# Side-chain replacements in a minibinder against ribosomal protein bS20

The target is small ribosomal subunit protein bS20 from a Bacillota bacterium.

Target sequence: MANIKSQIKRIEVGERNNAHHSARKSETRTQVKKAELAIAAKNKEAAAVEVNKAISLLDKLSQDGIISTNSANRKKAHLQGELAAL

Starting binder sequence: SPSFLDGLSEEQGKNVRKFFASKLEEYSKKTKDKELKKLAKLLIKKVKKISIKKFAKFMTDNEEEVLDFLDELDDGDNDEHVLEFLEYFIKALQ

All structures and binding effects described here are computed rather than measured, and may be mistaken.

## Glutamate in place of Asp68

Glutamate in place of the binder's Asp68 is predicted to render it more potent at binding the target than the starting design. In the third helix, Asp68 forms a salt bridge with target Lys9. The longer glutamate keeps the charge but finds no lasting partner, and binder Glu64 no longer rests against target Lys5. These losses do not explain the gain. The variant becomes the parent sequence, the baseline for further replacements.

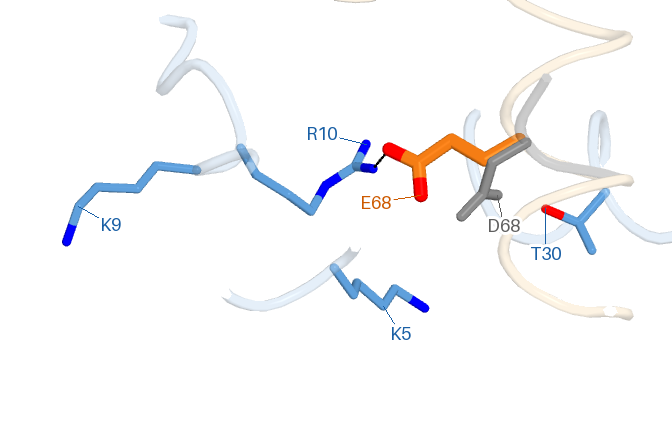
Glutamate (orange) in place of Asp68 (gray), with target Lys5, Lys9, Arg10 and Thr30 in blue. Only one of the repeated predictions is pictured each time, with dashes for its possible hydrogen bonds; the description keeps to bonds found in a majority of the models.

## Tyrosine in place of Asn15

Predicted binding worsens with tyrosine in place of Asn15. This first-helix asparagine lies against target Ala41 and Lys42 and hydrogen-bonds to the Ala41 backbone. Tyrosine still touches both residues but loses the bond, while binder Asp71 loses its packing against target Lys33. The short amide seems better placed to meet the backbone at the end of this target helix, and it is retained.

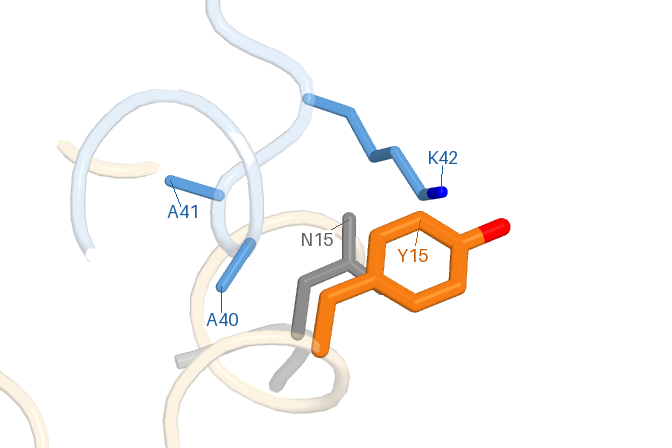
Tyrosine in place of Asn15, with target Ala40, Ala41 and Lys42.

## Lysine in place of Leu70

The variant with lysine in place of Leu70 is expected to bind much less strongly than the parent sequence. From the third helix, leucine contacts target Lys33 and Leu37, whereas the lysine variant cannot be placed reliably on the target. A positive charge beside both a hydrophobic residue and another lysine is a likely cause. Leu70 stays.

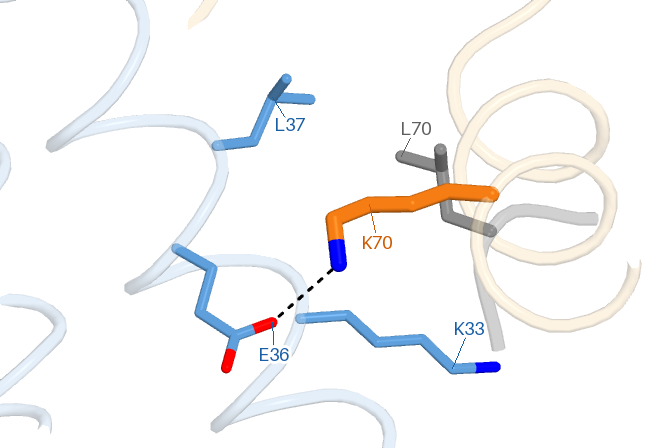
Lysine in place of Leu70, with target Lys33, Glu36 and Leu37.

## Phenylalanine in place of Val16

With phenylalanine in place of Val16, the design behaves in the model as a severely compromised binder. Valine, in the first helix, sits against target Ala41, and its replacement leaves the binding arrangement uncertain. Contact with an alanine implies a close approach, which may leave too little room for an aromatic ring. Valine is kept.

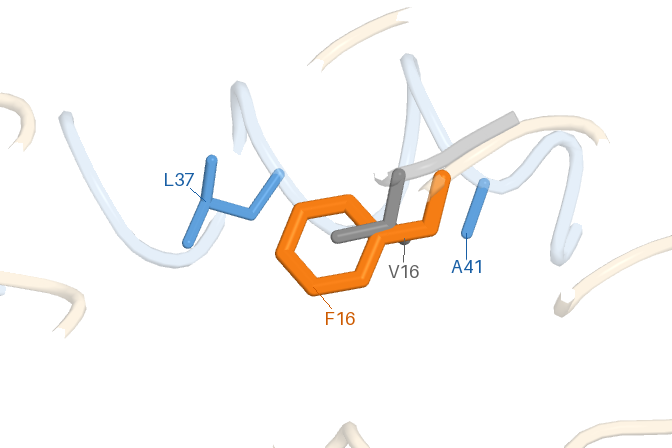
Phenylalanine in place of Val16, with target Leu37 and Ala41.

## Tryptophan in place of Phe19

Tryptophan in place of Phe19 is predicted to make the binder less potent at binding than the parent sequence. Both rings reach from the first helix to target Leu37 and Ala40, but with tryptophan the binder shifts on the target, and its Asp74 moves away from target Glu36. Although that separates like charges, the larger ring apparently fits less well. The replacement is dropped.

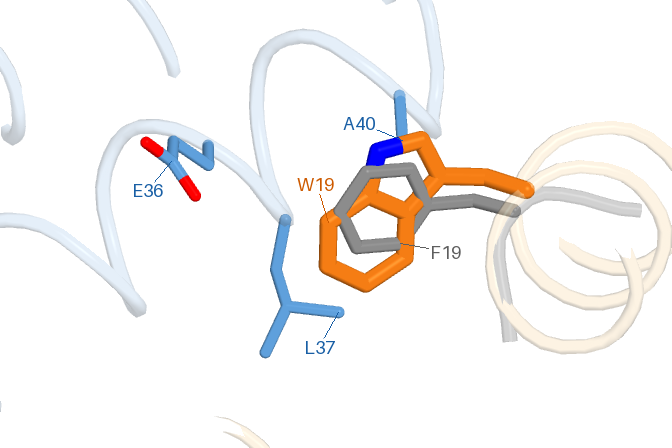
Tryptophan in place of Phe19, with target Glu36, Leu37 and Ala40.

## Glycine in place of Glu84

Binding is predicted to hold with glycine in place of Glu84. This fourth-helix glutamate hydrogen-bonds to target Gln7 in the starting design, but in the parent sequence it only grazes target Ile4 and Ile8. Glycine makes no persistent contact, suggesting that there is little to lose here. The parent sequence is unchanged.

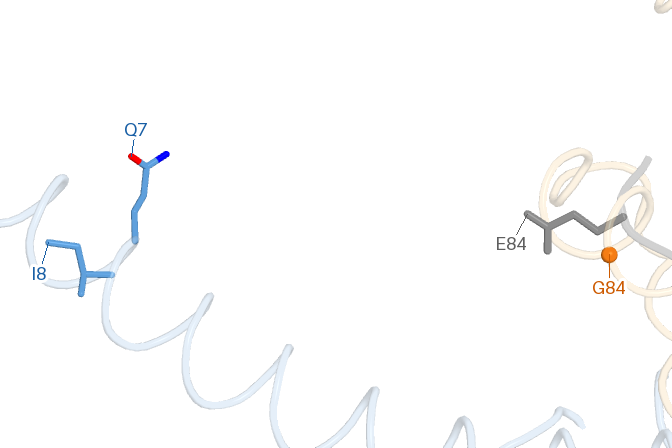
Glycine in place of Glu84, with target Gln7 and Ile8.

## Lysine in place of Glu84

The variant with lysine in place of Glu84 is expected to bind about as strongly as the parent sequence. Lysine gives up the faint contact with target Ile4 and Ile8 and gains no regular partner. Tolerance of a charge reversal suggests that this side chain mostly meets solvent. Glutamate remains.

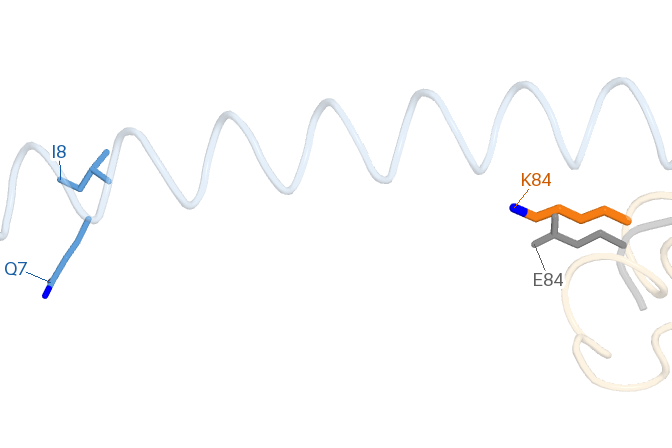
Lysine in place of Glu84, with target Gln7 and Ile8.

## Arginine in place of Phe19

With arginine in place of Phe19, the design is modelled as a compromised binder. Arginine keeps the contact with target Ala40 and forms a salt bridge with target Glu36, but loses target Leu37. Binder Phe4 also gains a contact with target Lys34. The new ion pair apparently cannot compensate for removing a ring from the hydrophobic leucine, and Phe19 is retained.

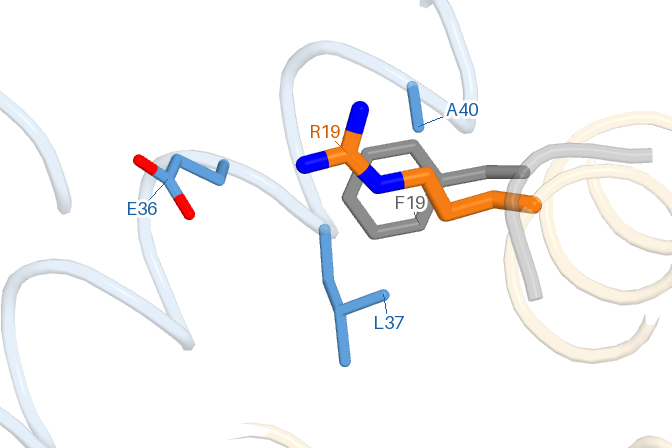
Arginine in place of Phe19, with target Glu36, Leu37 and Ala40.

## Alanine in place of Glu84

Alanine in place of Glu84 is predicted to leave the binder about as potent at binding as the parent sequence. Like glutamate, it only brushes target Ile4 and Ile8. Together with glycine and lysine, it suggests that neither size nor charge matters much at this position. It is not adopted.

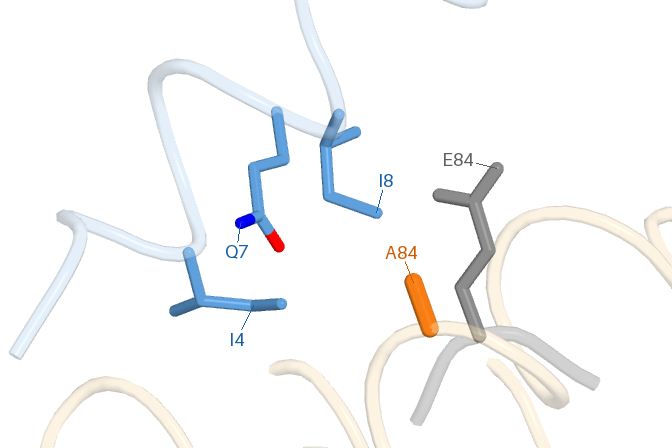
Alanine in place of Glu84, with target Ile4, Gln7 and Ile8.

## Lysine in place of Leu67

Computed binding worsens sharply with lysine in place of Leu67. This third-helix leucine nestles among target Thr30, Lys33, Lys34 and Leu37, and the variant yields no dependable model of the complex. Leucine can pair with the hydrocarbon stems of the target lysines, whereas another lysine would probably be repelled by their charged tips. Leu67 stays.

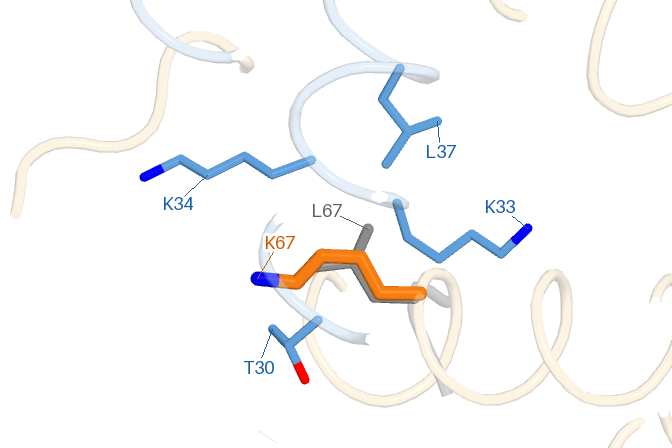
Lysine in place of Leu67, with target Thr30, Lys33, Lys34 and Leu37.

## Tyrosine in place of Phe85

The variant with tyrosine in place of Phe85 is predicted to bind about as strongly as the parent sequence. In the fourth helix, phenylalanine touches target Ile8, and tyrosine reaches target Ile4 as well. The added hydroxyl is accommodated, but the wider contact brings no evident benefit. Phenylalanine is kept.

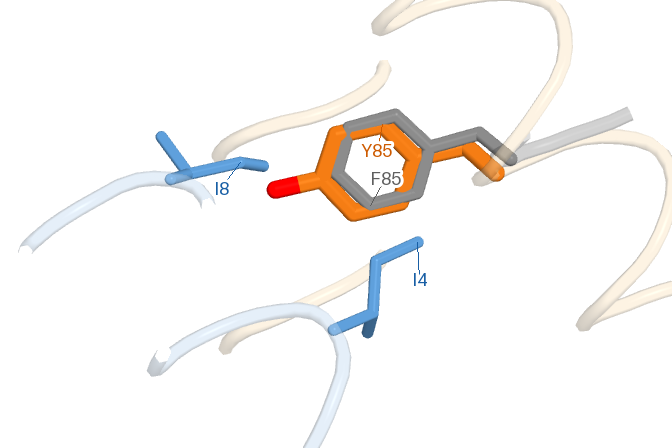
Tyrosine in place of Phe85, with target Ile4 and Ile8.

## Valine in place of Glu68

With valine in place of Glu68, the design behaves in the model as an improved binder. Where glutamate has no stable partner, valine rests against target Ile8. Binder Glu64, Glu72 and Glu84 also gain contacts with target Ile8, Ile11 and Gln7, respectively. Exchanging an unpaired charge for a small hydrophobic group may let the target's N-terminal segment settle closer. This variant becomes the parent sequence.

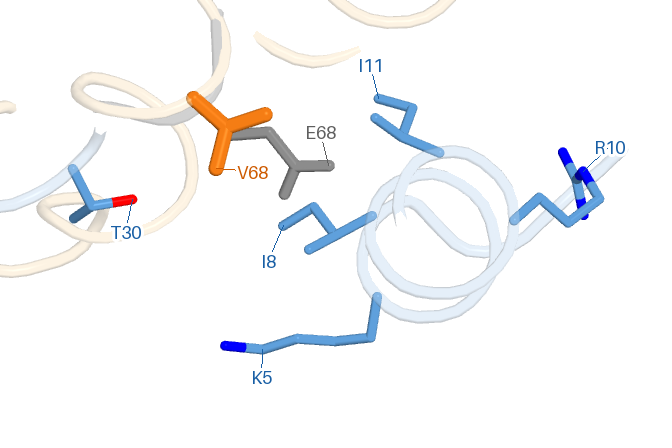
Valine in place of Glu68, with target Lys5, Ile8, Arg10, Ile11 and Thr30.

## Arginine in place of Phe19, alongside Val68

Arginine in place of Phe19 is expected to render the binder less potent at binding than the Val68 parent sequence. It again bridges to target Glu36 and touches Ala40 while giving up Leu37. Binder Met59 also loses target Leu37, and binder Asn15 loses target Lys42. The same outcome in both backgrounds supports a need for well-fitted hydrophobic cover here. Phe19 remains.

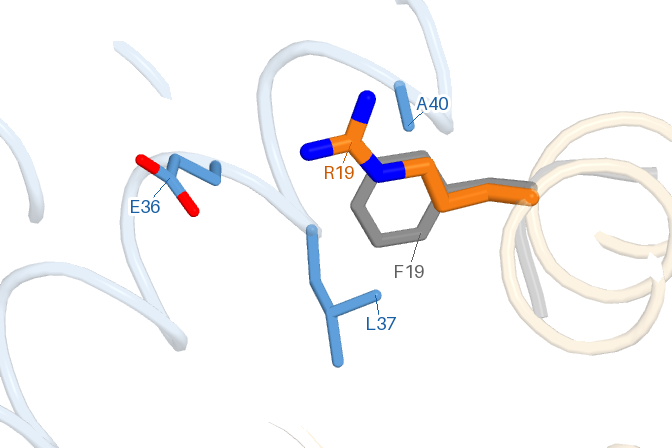
Arginine in place of Phe19 in the Val68 background, with target Glu36, Leu37 and Ala40.

## Arginine in place of Asp75

Predicted binding improves with arginine in place of Asp75. This third-helix aspartate forms a salt bridge with target Arg29 in the starting design but has no consistent contact in the parent sequence. The new arginine lies against Arg29 despite their like charges. Elsewhere, binder Asn15, Glu64 and Glu65 lose contacts with target Lys42, Ile8 and Ile4, respectively. Arginines can stack through their flat guanidinium groups, which might contribute, although the contacts do not establish a cause. Arg75 joins Val68 in the parent sequence.

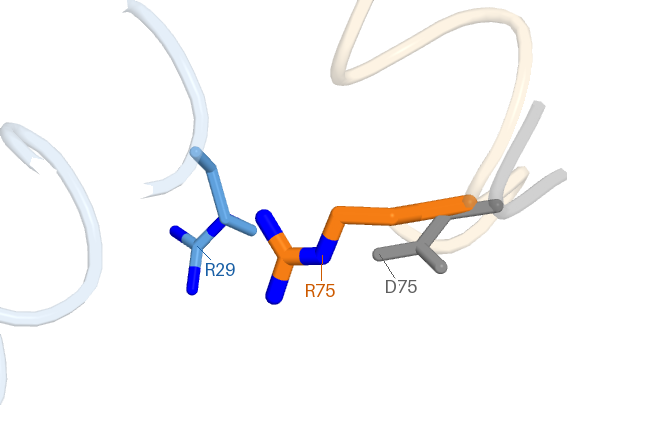
Arginine in place of Asp75, with target Arg29.

## Phenylalanine in place of Leu67

The variant with phenylalanine in place of Leu67 is predicted to bind less strongly than the parent sequence. The ring keeps target Lys33, Lys34 and Leu37 but loses Thr30. Binder Val16 gains a contact with target Leu37 as binder Met59 loses one, and the salt bridge between binder Glu63 and target Lys34 disappears. The site appears to select for leucine's shape as well as its hydrophobicity. Leucine is retained.

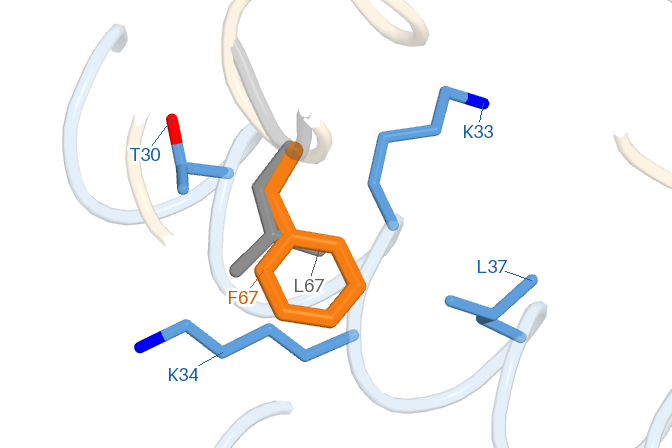
Phenylalanine in place of Leu67, with target Thr30, Lys33, Lys34 and Leu37, and the previous binder superimposed on the new pose.

## Tyrosine in place of Phe4

With tyrosine in place of Phe4, the design is modelled as a compromised binder. From the binder's N-terminal loop, phenylalanine contacts target Leu37, Ala38 and Ala46, whereas tyrosine exchanges Ala46 for Lys34. Binder Asn15 loses its hydrogen bond to target Ala41, and binder Met59 and Asp74 lose their packing against target Leu37 and Lys33, respectively. The hydroxyl may displace the ring from its nonpolar seat and disturb the surrounding interface. Phe4 stays.

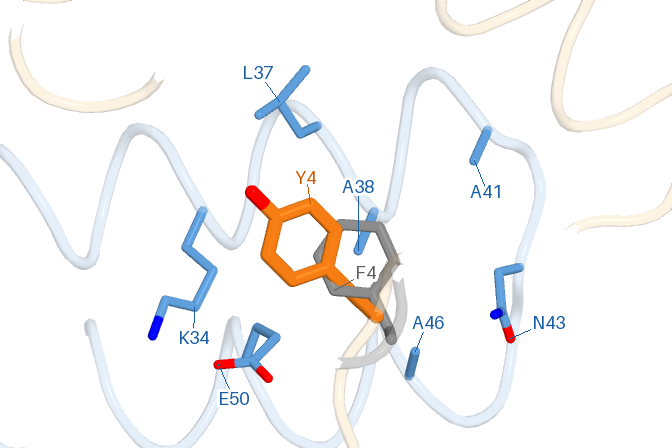
Tyrosine in place of Phe4, with target Lys34, Leu37, Ala38, Ala41, Asn43, Ala46 and Glu50.

## Phenylalanine in place of Arg75

Phenylalanine in place of Arg75 is predicted to make the binder far less potent at binding than the parent sequence. Arginine lies against target Arg29, but the ring only skims target Arg29 and Lys33. Binder Glu64 gains a salt bridge with target Lys5 and a contact with Ile8, while approaching the like-charged Glu12. A rigid ring may be unable to match arginine's reach, though these changes do not fully explain so large a drop. Arg75 is kept.

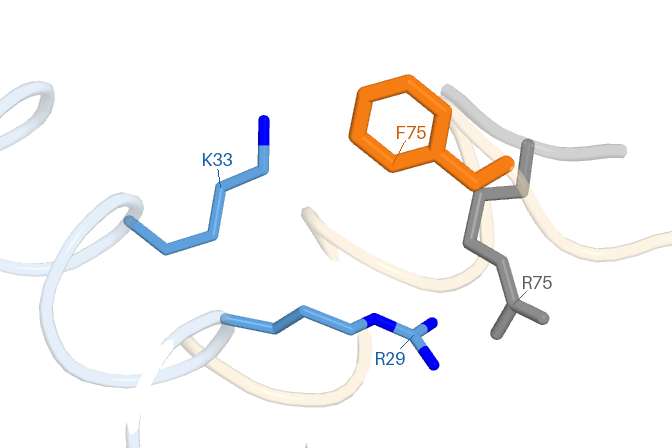
Phenylalanine in place of Arg75, with target Arg29 and Lys33, and the previous binder superimposed on the new pose.

## The final design and what the predictions favor

The best design overall carries valine in place of Asp68 and arginine in place of Asp75. It is predicted to bind far better than the starting design, and its interface is modelled with confidence.

Final binder sequence: SPSFLDGLSEEQGKNVRKFFASKLEEYSKKTKDKELKKLAKLLIKKVKKISIKKFAKFMTDNEEEVLVFLDELDRGDNDEHVLEFLEYFIKALQ

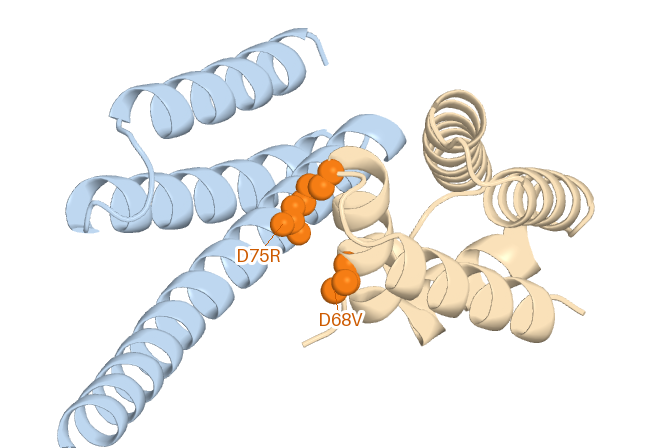
The final complex, with the target in pale blue, the binder in pale orange and the side chains that differ from the start as orange spheres.

The predictions favor closely fitted hydrophobic side chains around target Leu37 and the nearby alanines. The binder supplies phenylalanine at positions 4 and 19, leucine at 67 and 70, a small valine at 16, and the untested Met59. At the edge of this patch, the short amide of binder Asn15 hydrogen-bonds to the target's Ala41 backbone.

Binder Glu63, Asp71 and Asp74 form salt bridges with target Lys34, Arg29 and Lys33, respectively, although none is tested by replacement. Charge pairing alone is an incomplete guide, since arginine is preferred at binder position 75, beside target Arg29. Valine is preferred to either acid at position 68, although its contact with target Ile8 is not among those defining the final interface. Binder position 84 accepts varied side chains, and 85 accepts either ring examined.

The predictions argue against positive charge at binder positions 19, 67 and 70, bulkier side chains at 4, 15, 16, 19 and 67, and phenylalanine at 75. Above all, they favor keeping a snug, nonpolar cover over target Leu37.